# Reading a nanobody interface on a JAB domain protein, replacement by replacement

The surface covered by this nanobody was a mixed patch on a JAB domain-containing protein from Alphaproteobacteria. A short helix offered proline, isoleucine and leucine side chains, with an arginine and an aspartate in the loops on either side. Nearby lay a serine, a tryptophan, another proline and a histidine. All structures and binding effects described here were computed, not measured.

Target sequence: MQPLIDLYLEGHTVERCGFIFRDGSIVEIDNVHSEPERGFRMDPKQILEHVDNPDLVGTWHTHPGGDPNLSQEDYAGFLSWPHLEHHIVGELRGTPTVESFVIDNGLVLKK

Starting nanobody (VHH, 120 residues): QVQLQESGGGLVQPGGSLRLSCAASGSLAGVIRLGWYRQDPGKGRELVALIGRLGTLVYAGSVKGRFTISRDNAKNTVYLEMSSLKPEDTAVYYCNALLLDDEVGPEPFWGQGTQVTVSS

In silico complex, binder last:
Amino acid sequence: MQPLIDLYLEGHTVERCGFIFRDGSIVEIDNVHSEPERGFRMDPKQILEHVDNPDLVGTWHTHPGGDPNLSQEDYAGFLSWPHLEHHIVGELRGTPTVESFVIDNGLVLKK
Amino acid sequence: QVQLQESGGGLVQPGGSLRLSCAASGSLAGVIRLGWYRQDPGKGRELVALIGRLGTLVYAGSVKGRFTISRDNAKNTVYLEMSSLKPEDTAVYYCNALLLDDEVGPEPFWGQGTQVTVSS
């Protein structure tokens, strides 16, 4: 997950988000949330460019200045993509950290 | 808004087969994915199979090789063909549509469910 750590270290004040693919590459999708400092919503046009790619394996988003813990909004969003892994990048005591989640039996579980 | 209605559930013996149907009606604008989930009492809804608008298929590992999802665009219907059924497949099966909405992002829609019971 080093590419996500590197992206986080660029510094930002709004949540960033996107997809991750089987080869480890990431694609950033525009965050079009009305309050992007507090949440993310991926641009629908850009979702359509990637959603049918069989090499799509995950999502990612950032919590700038916050912990990588799962919010209720994140939980609900992850359940719509039950076949993907989901990654949150945040800070634990100032250290950039990636937490990863999977869907198992309808539940969001930390990997 | 899309409306989904499942049918084809029932009681079947282990090793048997069933075909579930899900008729979609209403506005289909923005639907990017259709699928089947199932639910045991007291648990969350578990993914069974998905079919994307361009034909990409996803199956849960527990059903690979036994279940087949397909769609008939002329009838706006998605199917789940289930074979080699096991008691563990007993559940309420739900049809699902994922809509990509400009204002709220991806939004799931559900049918009412159809019971499948596999019992010796």
């Amino acid at each position: 997950m080093q590419p996500l750590i590197d992206l986080y270290l660029e510094g930002h004040t709004v949540e960033r988000c996107g997809f991750i693919f089987r080869d480890g590459s990431i694609v950033e999708i525009d965050n079009v949330h009305s309050e992007p400092e507090r949440g993310f919503r991926m641009d629908p046009k850009q979702i359509l460019e990637h959603v049918d790619n069989p090499d799509l394996v995950g999502t990612w988003h950032t919590h700038p200045g916050g912990d990588p813990n799962l919010s209720q909004e994140d939980y609900a969003g992850f359940l719509s993509w039950p076949h993907l892994e989901h990654h949150i990048v945040g800070e634990l005591r100032g250290t950039p950290t990636v937490e990863s989640f999977v869907i198992d039996n309808g539940l969001v579980l930390k990997k | 808004q899309v409306q989904l209605q499942e049918s084809g559930g029932g009681l079947v013996q282990p090793g048997g087969s069933l075909r579930l149907s899900c008729a979609a009606s209403g506005s289909l604008a923005g639907v990017i994915r259709l699928g089947w989930y199932r639910q045991d009492p007291g648990k969350g809804r578990e993914l069974v199979a998905l079919i994307g608008r361009l034909g990409t298929l996803v199956y849960a590992g527990s059903v690979k090789g036994r279940f087949t999802i397909s769609r008939d665009n002329a009838k706006n219907t998605v199917y789940l063909e289930m074979s080699s059924l096991k008691p563990e497949d007993t559940a309420v099966y739900y049809c699902n549509a994922l809509l990509l909405d400009d204002e709220v992002g991806p939004e799931p829609f559900w049918g009412q469910g159809t019971q499948v019971t596999v019992s010796s």

Numbering runs sequentially along each chain and follows no antibody scheme. At the start, the binder's CDR1 reached target Ser80, CDR2 covered target Leu48, Asp52 and His83, and CDR3 spanned target Arg41, the short helix and Trp81. Framework residues Tyr37 and Leu47 rested against target Pro82.

A script chose the replacements, all in the binder. Each variant was compared with the parent, meaning the best design up to that point, and took its place only by improving on it.

## 1. p.Leu54Phe and p.Pro108Gly

In the presence of p.Leu54Phe and p.Pro108Gly, predicted binding to the target appeared greatly diminished. In the parent, CDR2 Leu54 lay against target Asp52, while CDR3 Pro108 only grazed target Ser80. The variant could not be placed reliably, so its contacts were unknown. Phenylalanine may have been too bulky, or glycine may have loosened a loop that proline had stiffened. The starting design remained the parent.

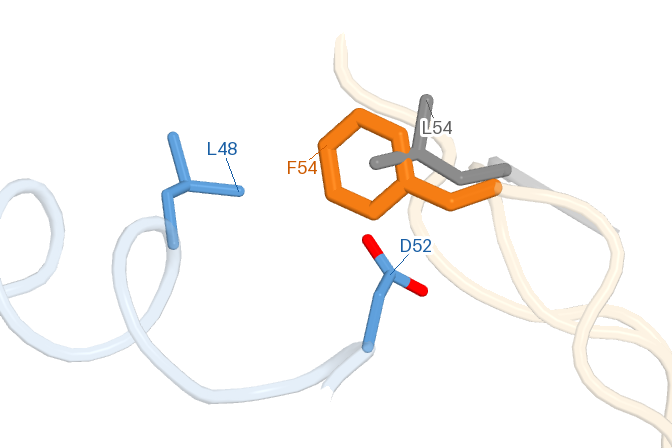
Binder p.Leu54Phe laid onto the parent's pose near target Leu48 and Asp52, with the old side chain gray, the new one orange and target residues blue. Dashes in these pictures mark polar contacts in a single prediction; a bond that most other predictions lack is treated as absent in the text.

## 2. p.Thr56Arg and p.Val58Gln

With p.Thr56Arg and p.Val58Gln, the binder was expected to bind far less tightly. In CDR2, Thr56 had hydrogen-bonded to the backbone of target Asp52, and Val58 had leaned on target His83. No dependable binding geometry emerged afterward. Both short, branched residues had become long, flexible and polar, which plausibly suited a close-fitting surface poorly. The pair was discarded.

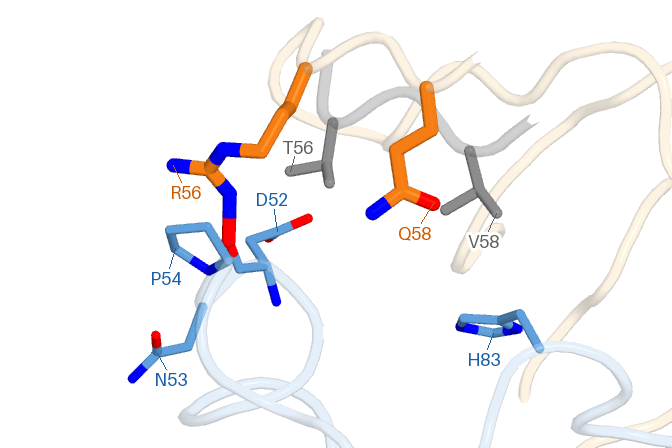
Binder p.Thr56Arg and p.Val58Gln with target Asp52, Asn53, Pro54 and His83.

## 3. p.Asp102Tyr

The binder was changed by p.Asp102Tyr, and what followed was a predicted impairment of binding. CDR3 Asp102 had used its backbone to hydrogen-bond with target Arg41. Tyrosine lost that bond and settled against target Pro44 instead. Since tyrosine has the same backbone groups, the loop had probably shifted to accommodate the ring. Losing a negative charge near the arginine may also have mattered. Asp102 stayed.

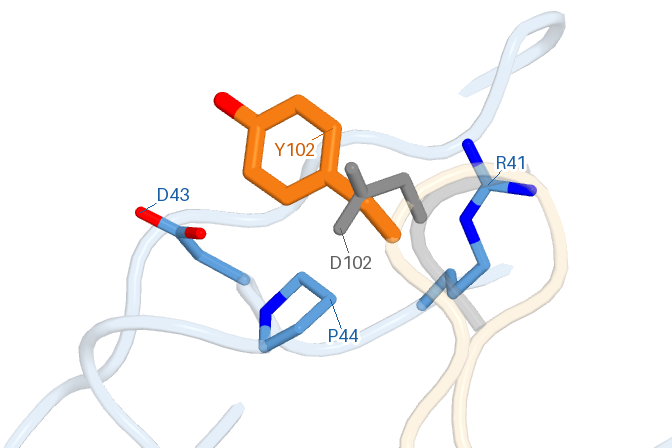
Binder p.Asp102Tyr with target Arg41, Asp43 and Pro44.

## 4. p.Leu50Phe and p.Val58Phe

What p.Leu50Phe and p.Val58Phe did to predicted binding was leave it essentially as it was. Both CDR2 positions touched target His83 before, and both still did as phenylalanines. That side of the histidine apparently had room for larger nonpolar groups, but the rings found no new partner. Without a gain, the parent was retained.

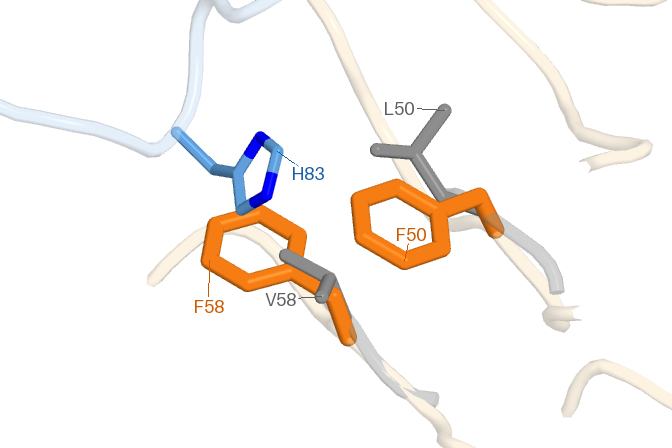
Binder p.Leu50Phe and p.Val58Phe with target His83.

## 5. p.Arg53Lys and p.Asp102Phe

Introducing p.Arg53Lys and p.Asp102Phe into the binder sharply decreased its computed affinity for the target. CDR2 Arg53 had formed a salt bridge with target Asp52 and a hydrogen bond to the backbone of target Leu48, while Asp102 had held target Arg41. The variant's position on the target was uncertain. Lysine keeps the charge but lacks arginine's broad, flat hydrogen-bonding group. However, a ring at position 102 had already been unfavorable, so lysine could not be blamed alone. Neither was kept.

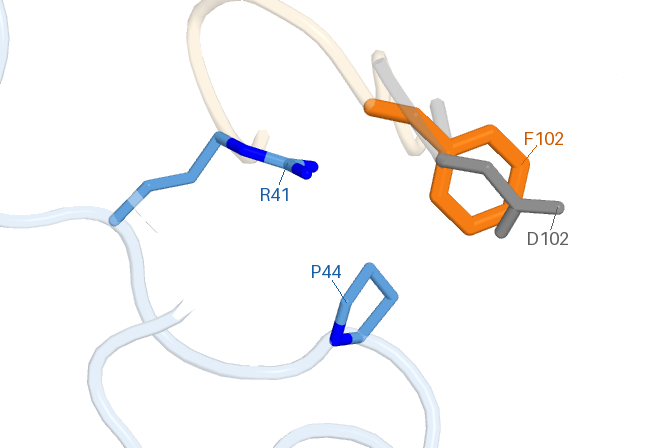
Binder p.Asp102Phe with target Arg41 and Pro44.

## 6. p.Leu50Asn and p.Thr56Lys

With p.Leu50Asn and p.Thr56Lys in place, the complex was predicted to form much less readily. The parent's Leu50 contact with target His83 and Thr56 bond to target Asp52 could not be followed into the variant, which had no trustworthy arrangement. Asparagine removed nonpolar surface where leucine and phenylalanine had both fitted. Lysine, like arginine earlier, suggested that adding positive charge near the aspartate was not enough, though neither was tested alone. The parent stood.

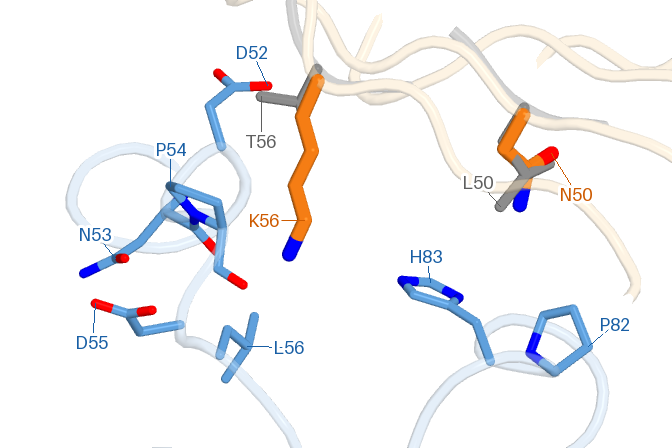
Binder p.Leu50Asn and p.Thr56Lys laid onto the parent's pose, with target residues including Asp52, Pro82 and His83.

## 7. p.Arg53Ser

In the presence of p.Arg53Ser, modelled binding appeared severely diminished. This single replacement left the binder without a credible placement, isolating the importance of Arg53. Serine is uncharged and probably much too short to span target Leu48 and Asp52 as arginine had. Together with the lysine variant, it suggested that reach and shape mattered here, perhaps alongside charge. Arg53 was retained.

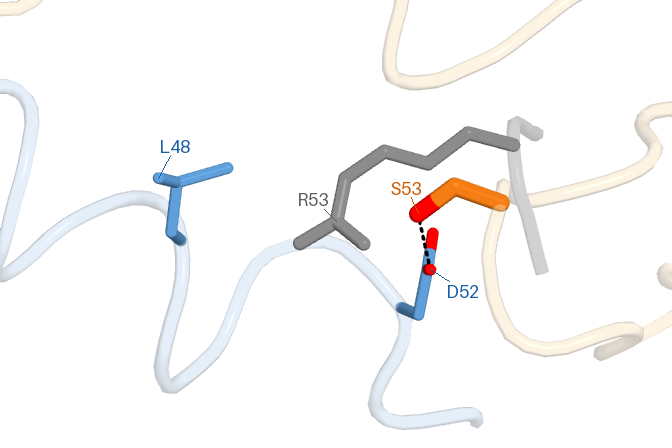
Binder p.Arg53Ser with target Leu48 and Asp52.

## 8. p.Leu50Val and p.Leu98Asn

With p.Leu50Val and p.Leu98Asn, the binder was expected to bind much less tightly. Leu50 had met target His83, and CDR3 Leu98 had lain against target Trp81. The modelling did not settle on a complex. Valine shortened one nonpolar contact, while asparagine put a polar amide beside an indole ring. Either could have weakened the cover over this part of the target, and both leucines stayed.

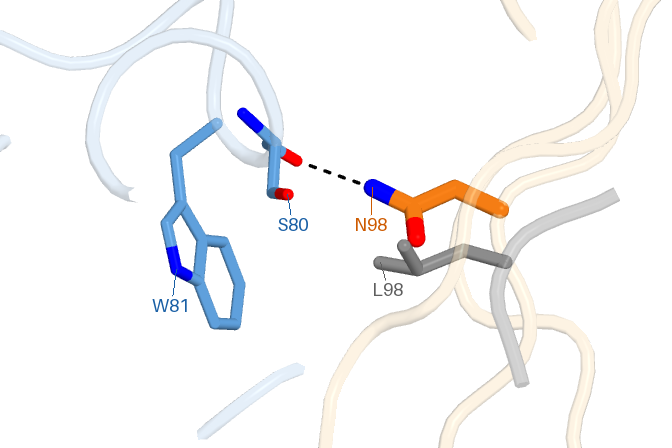
Binder p.Leu98Asn with target Ser80 and Trp81.

## 9. p.Leu54Arg and p.Leu100Tyr

The binder was changed by p.Leu54Arg and p.Leu100Tyr, and a large predicted impairment followed. Leu54 had touched target Asp52, and CDR3 Leu100 had nestled among target Pro44, Ile47 and Leu48. No reliable fit was found for the variant. Arginine beside an aspartate looks attractive on paper, but a salt bridge also needs suitable geometry. Tyrosine, meanwhile, may have crowded the helix. The pair was not carried forward.

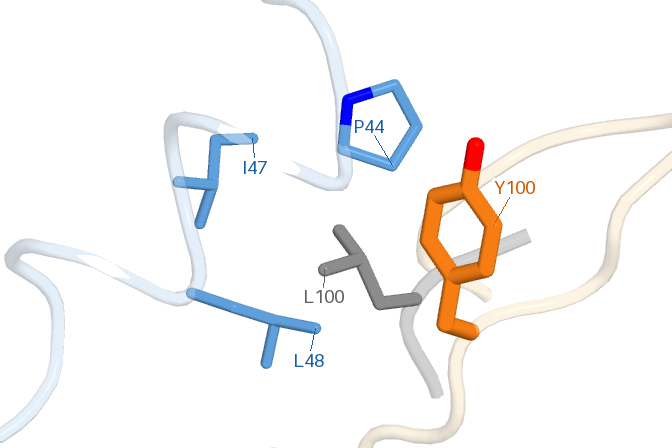
Binder p.Leu100Tyr laid onto the parent's pose near target Pro44, Ile47 and Leu48.

## 10. p.Leu98Tyr and p.Pro108Asp

What p.Leu98Tyr and p.Pro108Asp did to computed binding was weaken it drastically. These CDR3 positions had faced target Trp81 and, faintly, Ser80, and the variant's contacts could not be established. Both variants that altered Leu98 had now fared badly, as had both that altered Pro108. That fitted a need for leucine's shape or proline's rigidity, but neither position was ever changed alone. The parent was unchanged.

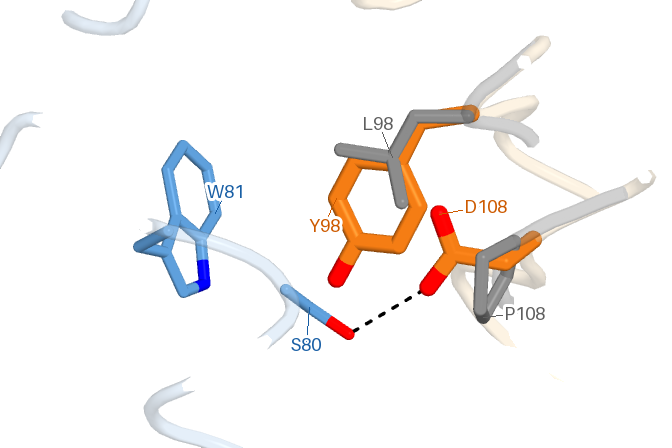
Binder p.Leu98Tyr and p.Pro108Asp with target Ser80 and Trp81.

## 11. p.Leu100Met

Introducing p.Leu100Met into the binder greatly decreased its predicted affinity. Leucine had fitted against target Pro44, Ile47 and Leu48, whereas the methionine variant lacked a convincing binding mode. Methionine is similarly hydrophobic, but longer, unbranched and more flexible. The helix therefore seemed to favor a compact, branched shape, which was also consistent with the tyrosine variant. Methionine was dropped.

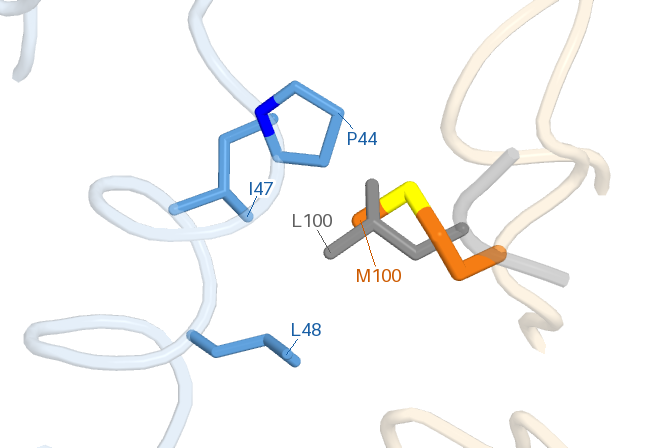
Binder p.Leu100Met with target Pro44, Ile47 and Leu48.

## 12. p.Arg53Tyr and p.Gly105Asp

Once the binder underwent p.Arg53Tyr and p.Gly105Asp, its complex was expected to form far less readily. Arg53 had linked target Leu48 and Asp52, while CDR3 Gly105 had only brushed target Arg41. The variant's orientation was unresolved. Losing Arg53 could have been sufficient, given the serine result, although replacing glycine may also have strained CDR3. Neither replacement was adopted.

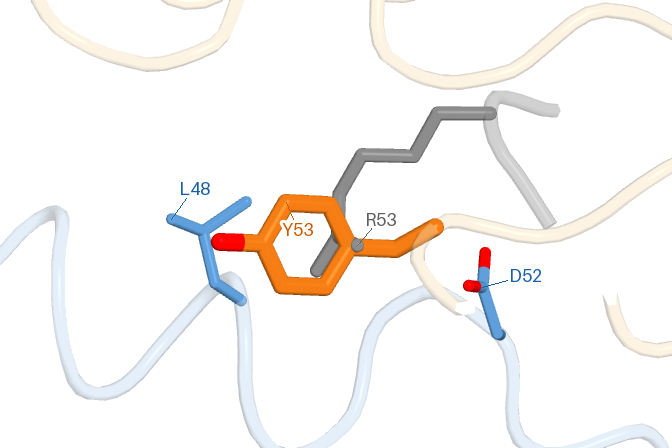
Binder p.Arg53Tyr with target Leu48 and Asp52.

## 13. p.Leu54Trp

In the presence of p.Leu54Trp, predicted binding appeared strongly diminished. Leu54 had rested on target Asp52, and tryptophan alone was enough to leave the complex ill defined. Phenylalanine and arginine had accompanied similar results in paired variants. All are larger than leucine, so limited room beside the aspartate was a reasonable inference. Leu54 remained.

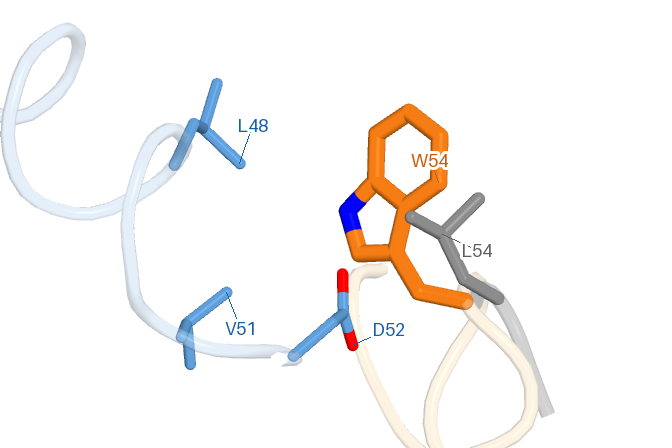
Binder p.Leu54Trp laid onto the parent's pose near target Leu48, Val51 and Asp52.

## 14. p.Arg33Tyr

With p.Arg33Tyr, the binder was expected to bind more tightly. CDR1 Arg33 had hydrogen-bonded to the backbone of target Ser80. Tyrosine instead sat against target Val51, Trp81 and His83, and hydrogen-bonded to the histidine. A ring with a polar tip plausibly suited this largely nonpolar surface better than a charged chain.

The neighbors adjusted too. Binder Ile32 gained contact with target Val51 and Trp81, Leu98 moved from target Trp81 to Ser80, and Thr56 lost its bond to the backbone of target Asp52. This variant became the parent.

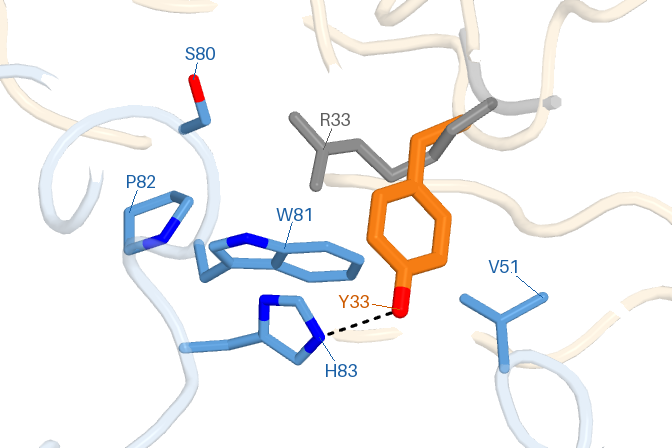
Binder p.Arg33Tyr with target Val51, Ser80, Trp81, Pro82 and His83.

## 15. p.Val104Ile

The binder was changed by p.Val104Ile, with no appreciable net effect on predicted binding. This CDR3 position only skimmed target Arg41 with either side chain. An extra methylene at the rim presumably buried little and disturbed little. The Tyr33 parent continued with Val104.

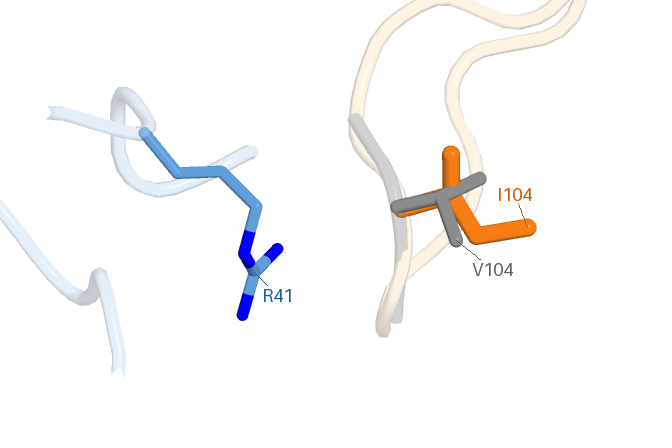
Binder p.Val104Ile with target Arg41.

## 16. p.Gly52Phe and p.Leu100Val

What p.Gly52Phe and p.Leu100Val did to predicted binding was strengthen it greatly. The binder's Gly52, in CDR2, had made no lasting contact, whereas phenylalanine reached target Val51 and His83, apparently filling unused space. Val100 kept target Pro44 and Leu48 but let go of Ile47, which binder Ile32 picked up. Valine fitted the idea that this position favored compact, branched residues.

Binder Tyr33 gave up target Trp81 and His83 and hydrogen-bonded to the backbone of Ser80, while Arg53 came to lie against target Leu48. Neither replacement was tested alone, so the gain belonged to the pair. Both joined Tyr33 in the new parent.

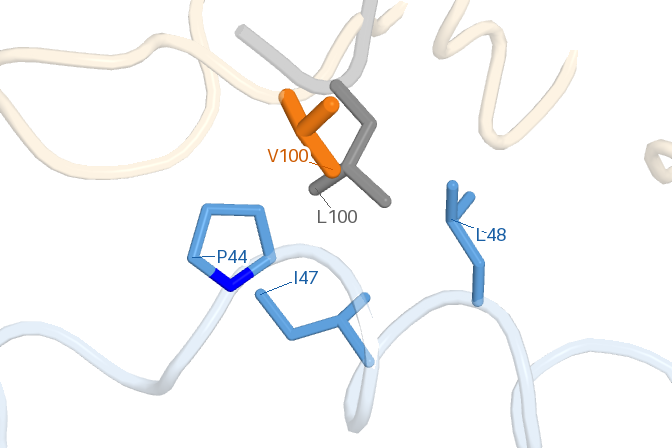
Binder p.Leu100Val with target Pro44, Ile47 and Leu48.

## 17. p.Phe52Trp

Introducing p.Phe52Trp into the binder markedly decreased its computed affinity. Tryptophan kept phenylalanine's contacts with target Val51 and His83 and added Trp81. Binder Pro106 also reached that tryptophan, and Arg53 gained contact and a salt bridge with target Asp52.

However, Arg53 left target Leu48, and the backbones of binder Arg53 and Gly55 lost their hydrogen bonds to target Asp52. The larger ring probably displaced CDR2, costing more than the new contacts repaid. Phe52 was kept.

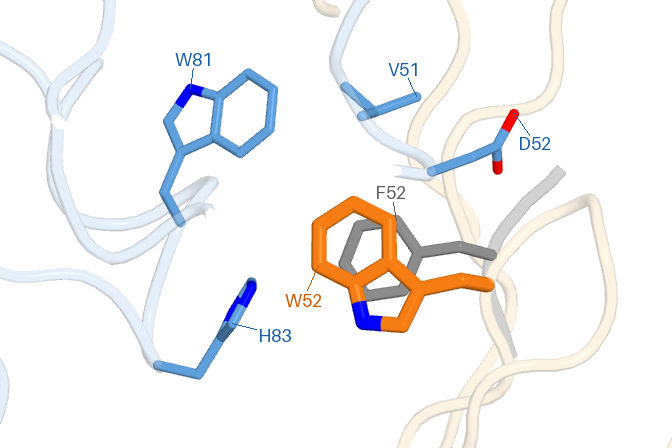
Binder p.Phe52Trp with target Val51, Asp52, Trp81 and His83.

## 18. p.Tyr33Trp

With p.Tyr33Trp in place, the complex was predicted to form far less readily. Tyr33 had hydrogen-bonded to the backbone of target Ser80, and the tryptophan variant could not be positioned with any assurance. Arginine and tyrosine had each made that bond and both end in a hydrogen-bond donor. The wider indole may have misplaced its donor or crowded the site. Tyr33 stayed.

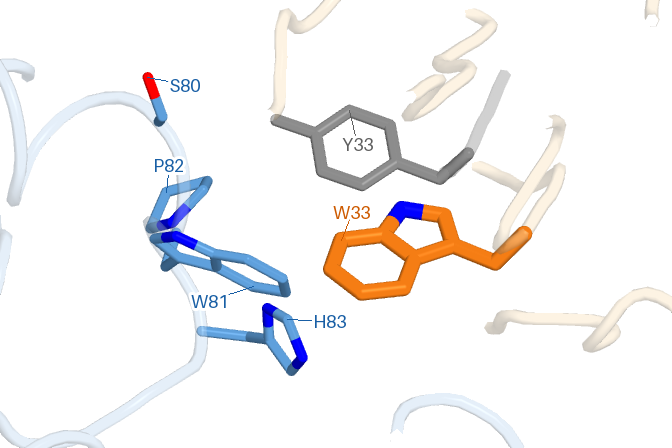
Binder p.Tyr33Trp with target Ser80, Trp81, Pro82 and His83.

## What this target wanted from a binder

The best design was variant 16, carrying p.Arg33Tyr, p.Gly52Phe and p.Leu100Val. It was predicted to bind far better than the start, with a confidently modelled interface.

Final sequence: QVQLQESGGGLVQPGGSLRLSCAASGSLAGVIYLGWYRQDPGKGRELVALIFRLGTLVYAGSVKGRFTISRDNAKNTVYLEMSSLKPEDTAVYYCNALLVDDEVGPEPFWGQGTQVTVSS

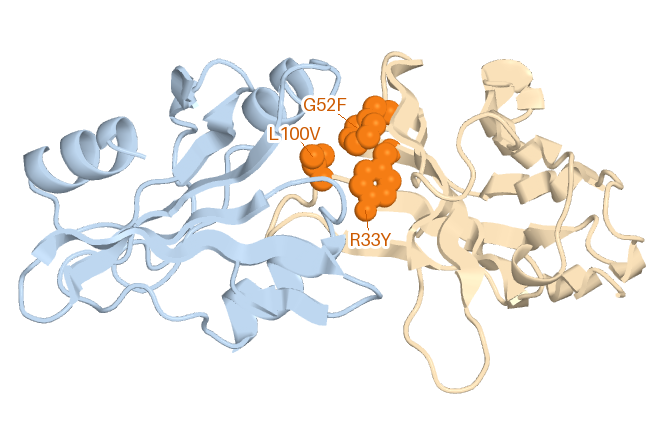
The whole final complex, with the target pale blue, the binder pale orange and side chains that differ from the start as orange spheres.

The predictions favored nonpolar cover of carefully matched size. Binder Phe52 lay over target Val51 and His83, with Val58 also against the histidine. Ile32 met target Ile47, Val51 and Trp81, and Leu98 met target Ser80 and Trp81. Against the helix, position 100 suited a compact, branched residue, with valine on target Pro44 and Leu48 and binder Pro106 on Ile47. Framework Tyr37 and Leu47, never varied, still covered target Pro82.

The favored polar contacts relied heavily on backbone groups. CDR2 residues 53 to 56 cradled target Asp52 with backbone hydrogen bonds, helped by Thr56's side chain. Arg53 was worth preserving, although in the final design it lay against target Leu48 without a salt bridge. Tyr33 bonded to the backbone of target Ser80, and the backbones of binder Asp101 and Asp102 held target Arg41.

The predictions argued against tryptophan at binder positions 33, 52 and 54, methionine at 100, tyrosine at 102 and serine at 53. Paired variants cautioned, less conclusively, against long positive side chains at 54 and 56 and polar amides at 50, 58 and 98. Extra bulk at 50, 58 and 104 was tolerated without benefit. Overall, the predictions favored filling the space over target Val51 and His83 only so far as CDR2 kept its backbone grip on target Asp52.